Changes to a nanobody against a Cytophagales thioredoxin

The site on this thioredoxin from Cytophagales posed a mixed chemical problem. It offered a strand with backbone groups available for hydrogen bonding, a little hydrophobic surface, small polar side chains on a helix, and charges of both signs. A binder had to cover the greasy parts while compensating the polar groups for the water it displaced. All structures and outcomes described here were computed predictions, and nothing was measured in an experiment.

Target sequence: MEVKPSFQEIIQSETPVLVDFYADWCGPCQAMTPVITDFSSEMGELVKVIKINVDTNPAVASTFNVRGIPTFIVFKNGEAVSRQSGMMPVAALRSMVEPHLVK

Starting nanobody: QVQLVESGGGSVQAGGSLRLSCAASGRTSSIYLMAWFRQAPGKERENVAVIEWRGGSTYYAESVKGRFTISRDNAKNTVYLQMNSLKPEDTAVYYCAALGTRGVISFDFDEYNYWGQGTQVTVSS

The two are predicted to dock like this:
């Protein structure tokens, strides 16, 4: 199973990595753009946020069994530690990462 | 609001080196990522390297890792791509791109807000 080297490197981080799986044809994904932007600004260096287009990165989407979009997966130390699909507000994204923040 | 201008492209023999530059102007304080992409004839545009504007973390495509280096000069608002040990497979139009105001890392070209016009790199065997 091949995953882009930069992606594998990033998800090994002790800092939580929130991955937003999306596609260009996905209206709800587009609606999440300002939410993701606000979330990333709020978290600053506490969380890395990455967007992955499932159409141009099918191997990554397949590896993590992404079936619906948007899907959000939190990684820490190479492991998926939280997962949720569908539109959500900043507070929900915060709840996904908060237990995993480096203290 | 951000303008990007590439330079440094050209023709070189395999094994040679080139250094590309990308000067950013305008509202450069809003830049979060700078990146290099490339597009060979008949191929999709692909990420080559990314640099986080703050902190300086760098990321590379596997095909260029160890040969290419992305860097920035904060005083000049300029990003560089040092390309060593060039191969014919590196022949492409190279594009500088920036992702503004948002703290999101992306390797997908459709997420980048600002683009230069591109510079041709040709590597002959």
């Amino acid at each position: 199973m091949e995953v882009k080297p930069s992606f594998q490197e990033i998800i090994q981080s002790e800092t939580p990595v929130l991955v937003d799986f999306y596609a260009d044809w996905c209206g709800p994904c587009q609606a999440m753009t300002p939410v993701i932007t606000d979330f990333s600004s709020e978290m600053g260096e506490l969380v890395k946020v990455i967007k992955i287009n499932v159409d141009t990165n099918p191997a990554v989407a397949s590896t993590f069994n992404v079936r619906g979009i948007p899907t959000f997966i939190v990684f820490k130390n190479g492991e998926a530690v939280s997962r949720q699909s569908g539109m959500m507000p900043v507070a929900a994204l915060r709840s996904m990462v908060e237990p995993h923040l480096v203290k | 609001q951000v303008q990007l201008v590439e330079s440094g492209g050209g023709s070189v023999q395999a094994g040679g080196s080139l250094r590309l530059s990308c000067a950013a102007s305008g509202r450069t304080s809003s830049i979060y990522l700078m990146a290099w992409f490339r597009q060979a004839p008949g191929k999709e545009r692909e990420n080559v390297a990314v640099i986080e504007w703050r902190g300086g973390s760098t990321y590379y495509a596997e095909s260029v890792k160890g040969r290419f280096t992305i860097s920035r000069d904060n005083a000049k608002n300029t990003v560089y791509l040092q390309m060593n040990s060039l191969k014919p497979e590196d022949t492409a139009v190279y594009y500088c791109a920036a992702l503004g105001t948002r703290g999101v890392i992306s390797f997908d070209f459709d997420e980048y807000n600002y683009w230069g016009q591109g510079t041709q790199v040709t590597v002959s065997s």

Residues were numbered sequentially along each chain, not by an antibody scheme. In the starting model, the binder's CDR3 loop ran along the target strand from Val49 to Asn53, while CDR2 met target Lys48 and Ile10. Each mutant was made from the working design, meaning the best one so far, and compared with it.

The first mutant had valine in place of Ile105 and tyrosine in place of Asp108, both in CDR3, and gave a predicted loss. Ile105 had paired its backbone with target Val49 and Lys51 and rested against Ile50, while Asp108 had hydrogen-bonded to target Thr56, Asn57 and the backbone of Asn53. The mutant could not be placed reliably on the target, and neither change could be blamed alone.

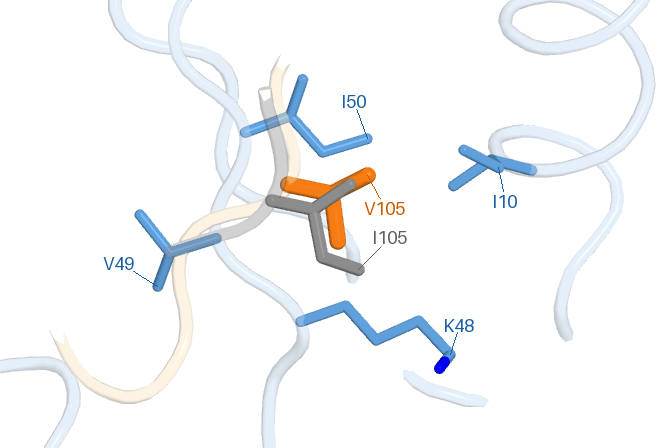
Valine (orange) in place of Ile105 (gray), overlaid on the earlier pose, with target Ile10, Lys48, Val49 and Ile50 in blue. Throughout, dashed lines are the polar contacts of just the one model drawn; a bond that most other predictions lack is treated as absent in the text.

Serine in place of Arg102, with glutamate in place of Asp108, brought a predicted gain. In CDR3, Ser102 only grazed target Thr37, as the arginine had. Glu108 still lay against target Asn53 and bonded to Thr56, but gave up the bonds to Asn57 and the Asn53 backbone. Binder Asp110 and Glu111 also lost their hold on target Tyr22, so the contacts did not explain the gain. Both changes entered the working design.

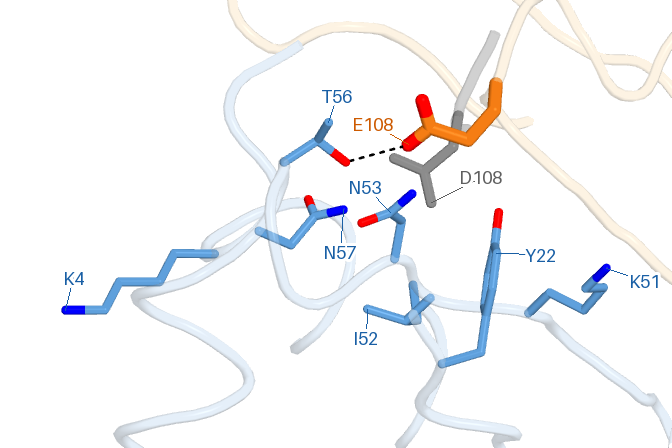
Glutamate in place of Asp108, with target Lys4, Tyr22, Asn53, Thr56 and Asn57.

Alanine in place of Ile105 caused a large predicted loss. No dependable pose remained. Alanine could in principle make the same backbone bonds to target Val49 and Lys51, which suggested that the isoleucine side chain, lying against target Ile50, was needed to hold that pairing in place.

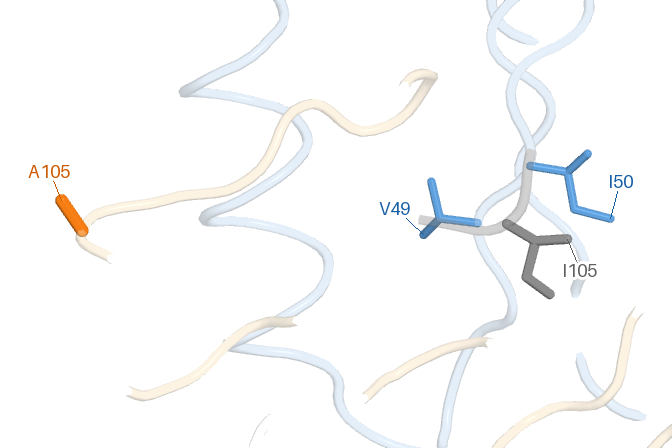
Alanine in place of Ile105, overlaid on the earlier pose beside target Val49 and Ile50.

With serine in place of Glu108, the predicted loss was large. The glutamate had lain against target Asn53 and hydrogen-bonded to Thr56, whereas the mutant had no well-defined position on the target. Serine can also form hydrogen bonds, so the missing reach, the missing charge or both probably mattered.

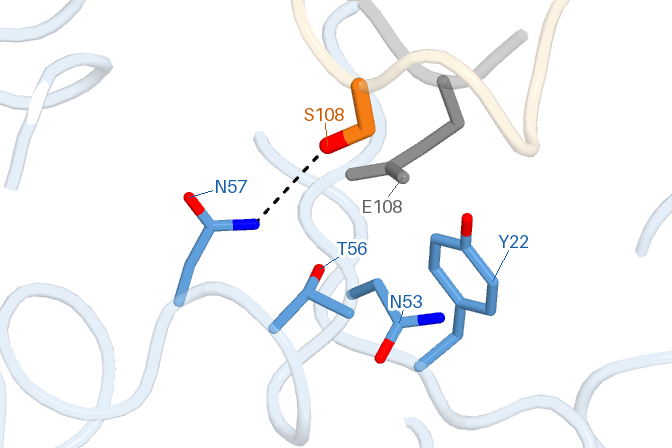
Serine in place of Glu108, with target Tyr22, Asn53, Thr56 and Asn57.

Tyrosine in place of Gly103 and arginine in place of Glu108 together produced a large predicted loss. In CDR3, Tyr103 kept the backbone bond to target Ser40 and added packing against Ser40, Ser41 and Gly44. Arg108 left target Asn53 and Thr56 and merely brushed Tyr22 and Asp24. Target Lys51 lost its backbone bond to binder Ile105 and its salt bridge to binder Glu111. The added helix contact apparently could not offset a loosened strand.

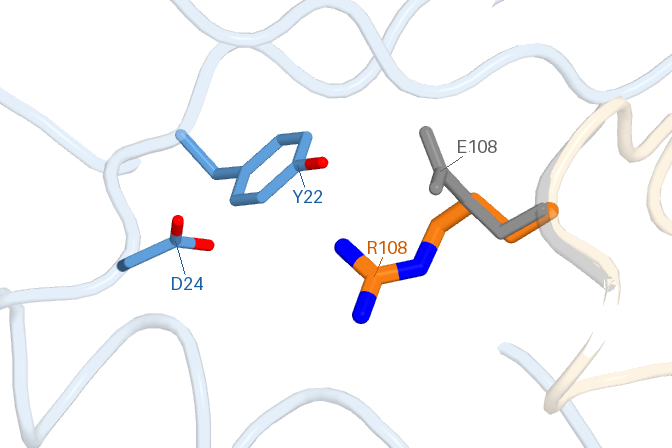
Arginine in place of Glu108 near target Tyr22 and Asp24, with the old binder overlaid on the new pose.

A mutant with tyrosine in place of Glu52 and phenylalanine in place of Val104 showed a large predicted loss. Glu52 in CDR2 had formed a salt bridge with target Lys48, and Val104 in CDR3 had sat against target Ile36, Val49 and Lys51. No trustworthy complex emerged, and either the removed charge or the added bulk could have been responsible.

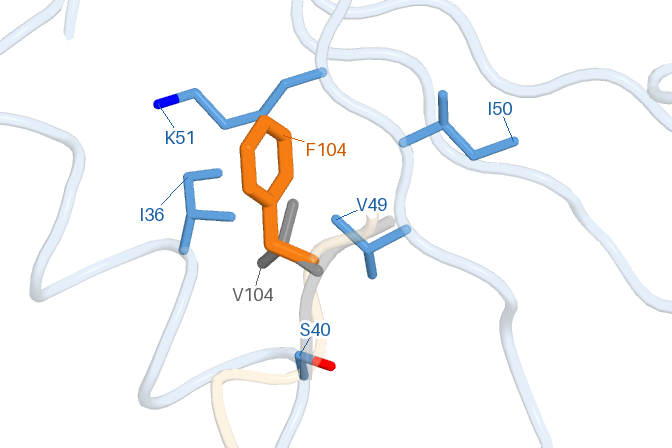
Phenylalanine in place of Val104, overlaid on the earlier pose among target Ile36, Ser40, Val49 and Lys51.

Proline in place of Gly103 gave a large predicted gain. It preserved the backbone bond to target Ser40 and added packing against that residue, while neighbouring binder Ser102 gained a hydrogen bond to target Thr37. Glycine leaves a backbone flexible and proline restricts it, so the ring may have held the loop in a shape suited to the helix. Pro103 was carried forward.

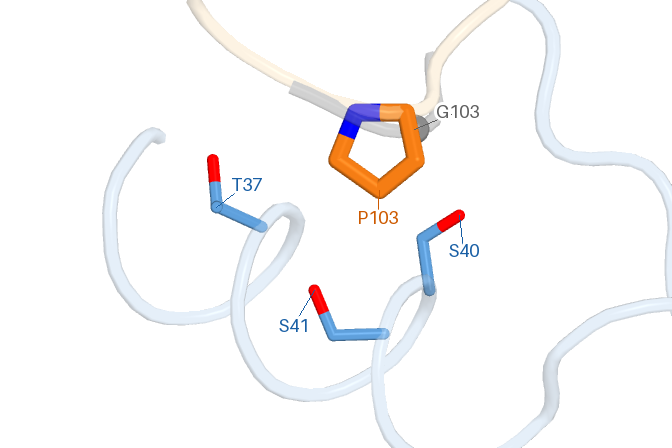
Proline in place of Gly103, with target Thr37, Ser40 and Ser41.

Phenylalanine in place of Pro103 led to a large predicted loss. It retained the contacts with target Ser40 and reached Ser41, and binder Val104 picked up target Ile50. Binder Ser102, however, lost both its bond and its packing with target Thr37. Loop shape seemed to count for more here than extra contact surface.

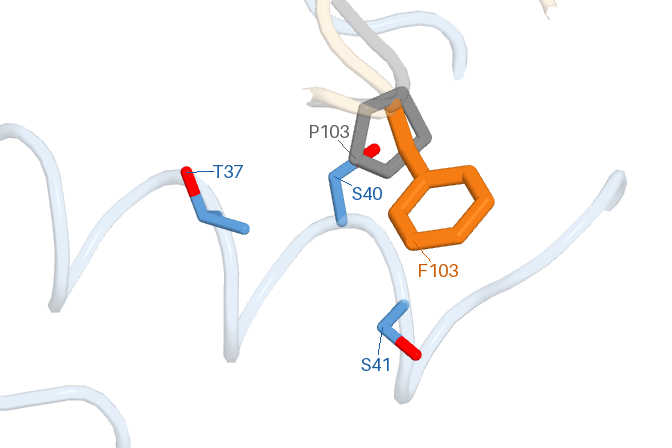
Phenylalanine in place of Pro103, with target Thr37, Ser40 and Ser41.

Aspartate in place of Tyr59 and tryptophan in place of Ile105 gave a large predicted loss. Tyr59 in CDR2 had covered target Pro5 and Ile10, and Ile105 had lain along the target strand, but the mutant found no reliable pose. A charge beside a hydrophobic patch and an oversized ring at the strand were both plausible causes.

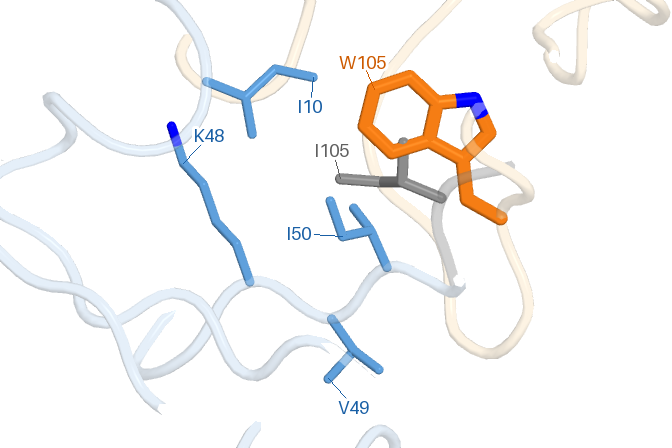
Tryptophan in place of Ile105, with target Ile10, Lys48, Val49 and Ile50.

Glycine in place of Pro103, combined with arginine in place of Phe109, resulted in a large predicted loss. Position 109 in CDR3 made no lasting target contact with either side chain. Gly103 kept the backbone bond to target Ser40 without the packing, binder Ser102 lost its bond to target Thr37, and binder Glu108 stopped packing against target Thr56. This largely undid what proline had brought, although an indirect effect of Arg109 remained possible.

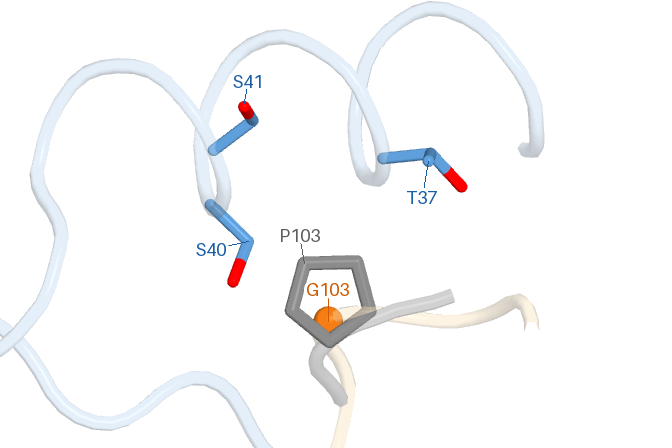
Glycine in place of Pro103, with target Thr37, Ser40 and Ser41.

Arginine in place of Gly55, with glycine in place of Thr101, yielded a predicted gain. Gly55 in CDR2 had made no lasting contact. Arg55 hydrogen-bonded to the backbone of target Glu45 and lay against Glu45 and Lys48, despite sharing the lysine's charge, and binder Tyr59 gained a bond to that lysine. Position 101 in CDR3 only grazed target Thr37 before and after. The contacts pointed to the arginine, but the changes were not tested separately, and both were kept.

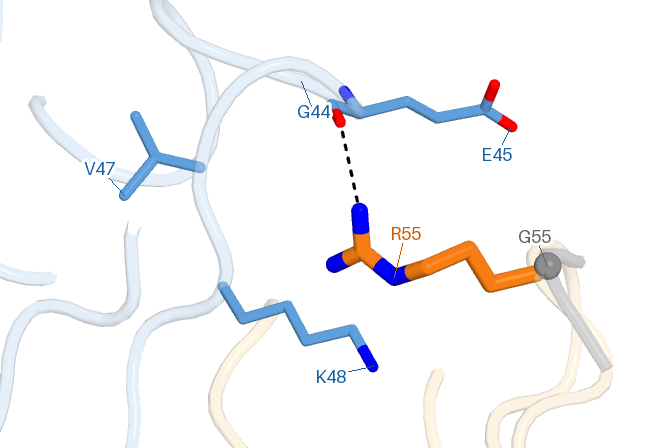
Arginine in place of Gly55, with target Gly44, Glu45, Val47 and Lys48.

For glycine in place of Arg55 together with proline in place of Glu111, a large loss was predicted. The changes removed the arginine's contacts with target Glu45 and Lys48 and the CDR3 salt bridge to target Lys51, and the pose became uncertain. Proline may also have distorted the loop.

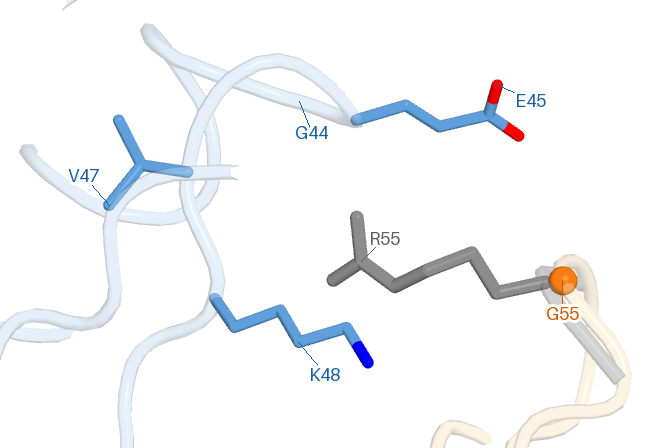
Glycine in place of Arg55, overlaid on the earlier pose near target Glu45 and Lys48.

Asparagine in place of Arg55 and isoleucine in place of Glu108 caused a large predicted loss. In the working design, Glu108 had a salt bridge to target Lys4 as well as its bond to Thr56, and an isoleucine side chain could supply neither. Asparagine lacked the arginine's reach toward target Glu45. With no dependable complex, their shares could not be separated.

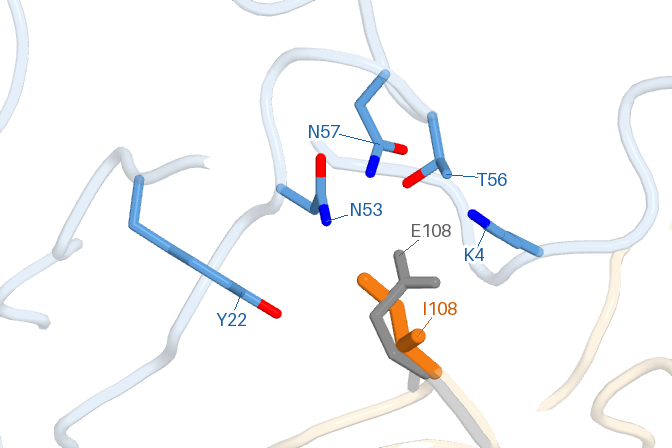
Isoleucine in place of Glu108, overlaid on the earlier pose with target Lys4, Asn53 and Thr56.

Aspartate in place of Arg55, with tyrosine in place of Val104, came out as a predicted loss. Asp55 traded the contacts with target Glu45 for a salt bridge to Lys48, and Tyr104 still lay against target Val49 and Lys51. The pose shifted, however, parting binder Glu46 from target Val3 and breaking the bond from binder Tyr59 to target Lys48. A matched pair of charges was apparently not enough to compensate.

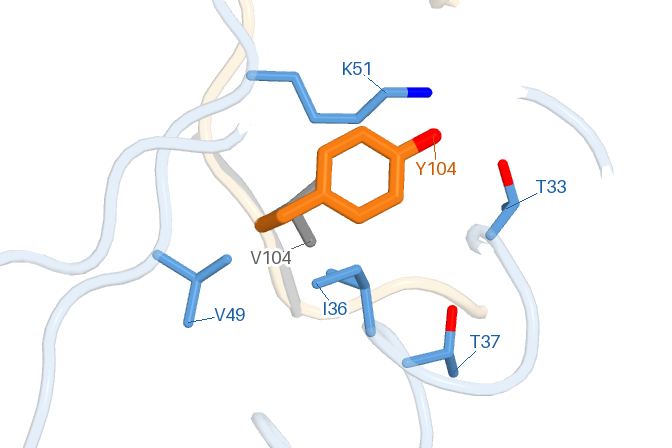
Tyrosine in place of Val104, with target Thr33, Ile36, Thr37, Val49 and Lys51.

Aspartate in place of Asn113 left the prediction essentially unchanged. Neither side chain at this CDR3 position had a lasting target contact, which fitted the result, although binder Pro103 picked up packing against target Thr37. The working design kept its asparagine.

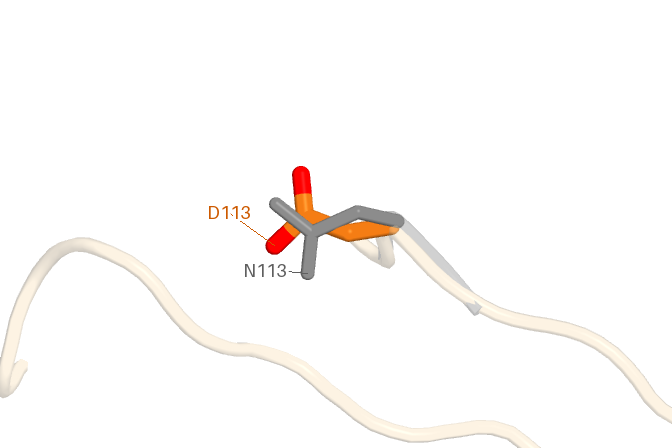
Aspartate in place of Asn113, with no target residue near enough to draw.

Glycines in place of both Arg55 and Pro103 produced a large predicted loss. Position 55 no longer engaged the target, and position 103 kept only its backbone bond to target Ser40. The bonds from binder Tyr59 to target Lys48 and from binder Ser102 to target Thr37 also disappeared, suggesting that each replaced residue had supported a neighbour.

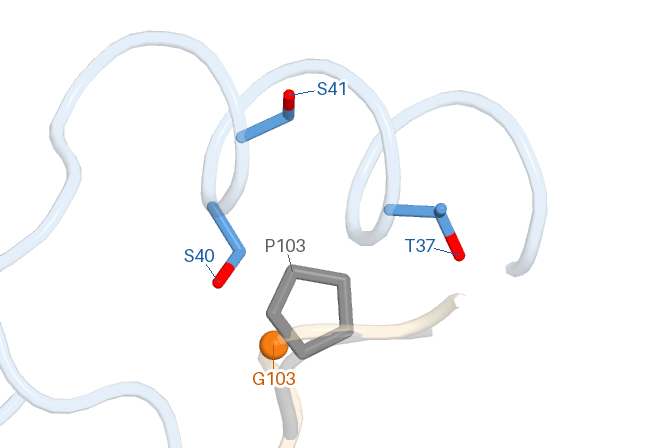
Glycine in place of Pro103, beside target Thr37, Ser40 and Ser41.

With tryptophan in place of Phe107 and tyrosine in place of Glu108, the predicted loss was large. Phe107 in CDR3 had covered target Pro5 and Ile10, and Glu108 had held target Lys4, Asn53 and Thr56. The mutant could not be placed with confidence, perhaps because of crowding, the missing acid or both.

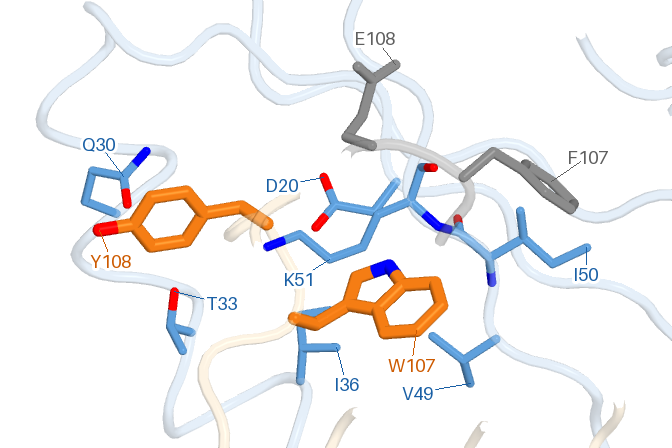
Tryptophan in place of Phe107 and tyrosine in place of Glu108, overlaid on the earlier pose with target Thr33, Ile36, Val49, Ile50 and Lys51.

Glutamine in place of Ser102 and aspartate in place of Glu108 gave a predicted loss. Gln102 touched target Thr37 without the serine's hydrogen bond. Asp108 bonded to target Thr56, Asn57 and the Asn53 backbone but lacked the salt bridge to Lys4. Elsewhere, the binder gained contacts with target Ser6, while binder Glu46 left target Val3 and binder Ser57 lost its bond to target Lys48. Side-chain length may have mattered at either changed position.

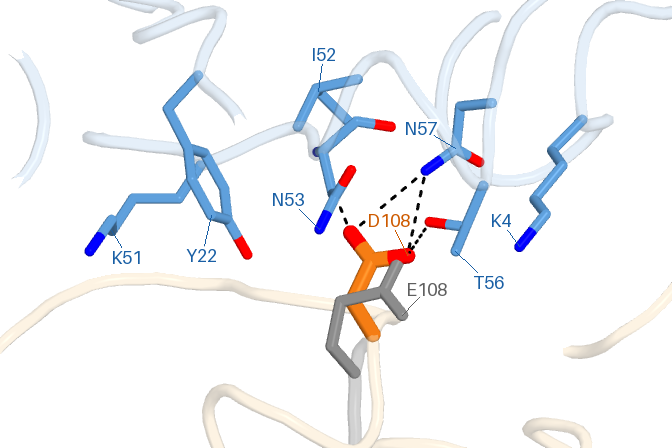
Aspartate in place of Glu108, with target Lys4, Asn53, Thr56 and Asn57.

The best design overall carried Arg55, Gly101, Ser102, Pro103 and Glu108. It showed a large predicted gain over the start, with a confidently modelled interface.

Final nanobody: QVQLVESGGGSVQAGGSLRLSCAASGRTSSIYLMAWFRQAPGKERENVAVIEWRRGSTYYAESVKGRFTISRDNAKNTVYLQMNSLKPEDTAVYYCAALGGSPVISFEFDEYNYWGQGTQVTVSS

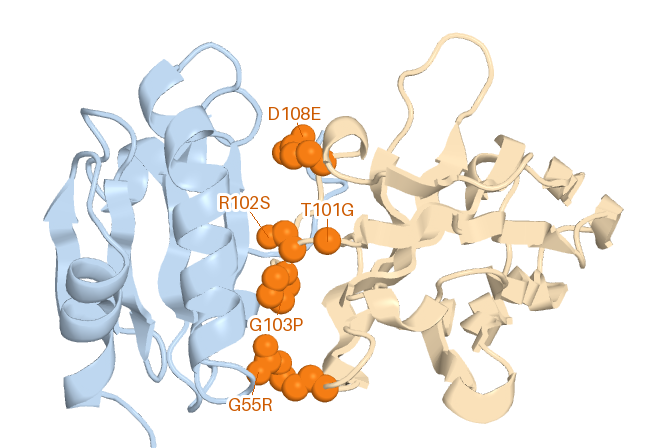
The whole final complex, with the target in pale blue, the binder in pale orange and the side chains that differ from the start as orange spheres.

The predictions favored a CDR3 paired with the target strand through Ile105, with a compact valine at 104 beside it. At the helix they favored proline at 103 over glycine or phenylalanine, next to a small polar Ser102 that bonded to target Thr37. Position 108 did best with an acid, and glutamate there reached target Lys4. In the best model, binder Tyr59 and Phe107 covered target Pro5 and Ile10, the long Arg55 reached target Glu45, and binder Glu52 and Glu111 paired with target Lys48 and Lys51.

The predictions disfavored shrinking Ile105 or giving up the acid at 108. Mutants with larger aromatics at 104, 105 or 107, or without Glu52, Tyr59 or Glu111, also fared worse, although each of those changes came paired with another. Added packing or a new salt bridge did not help when the established contacts around it were lost.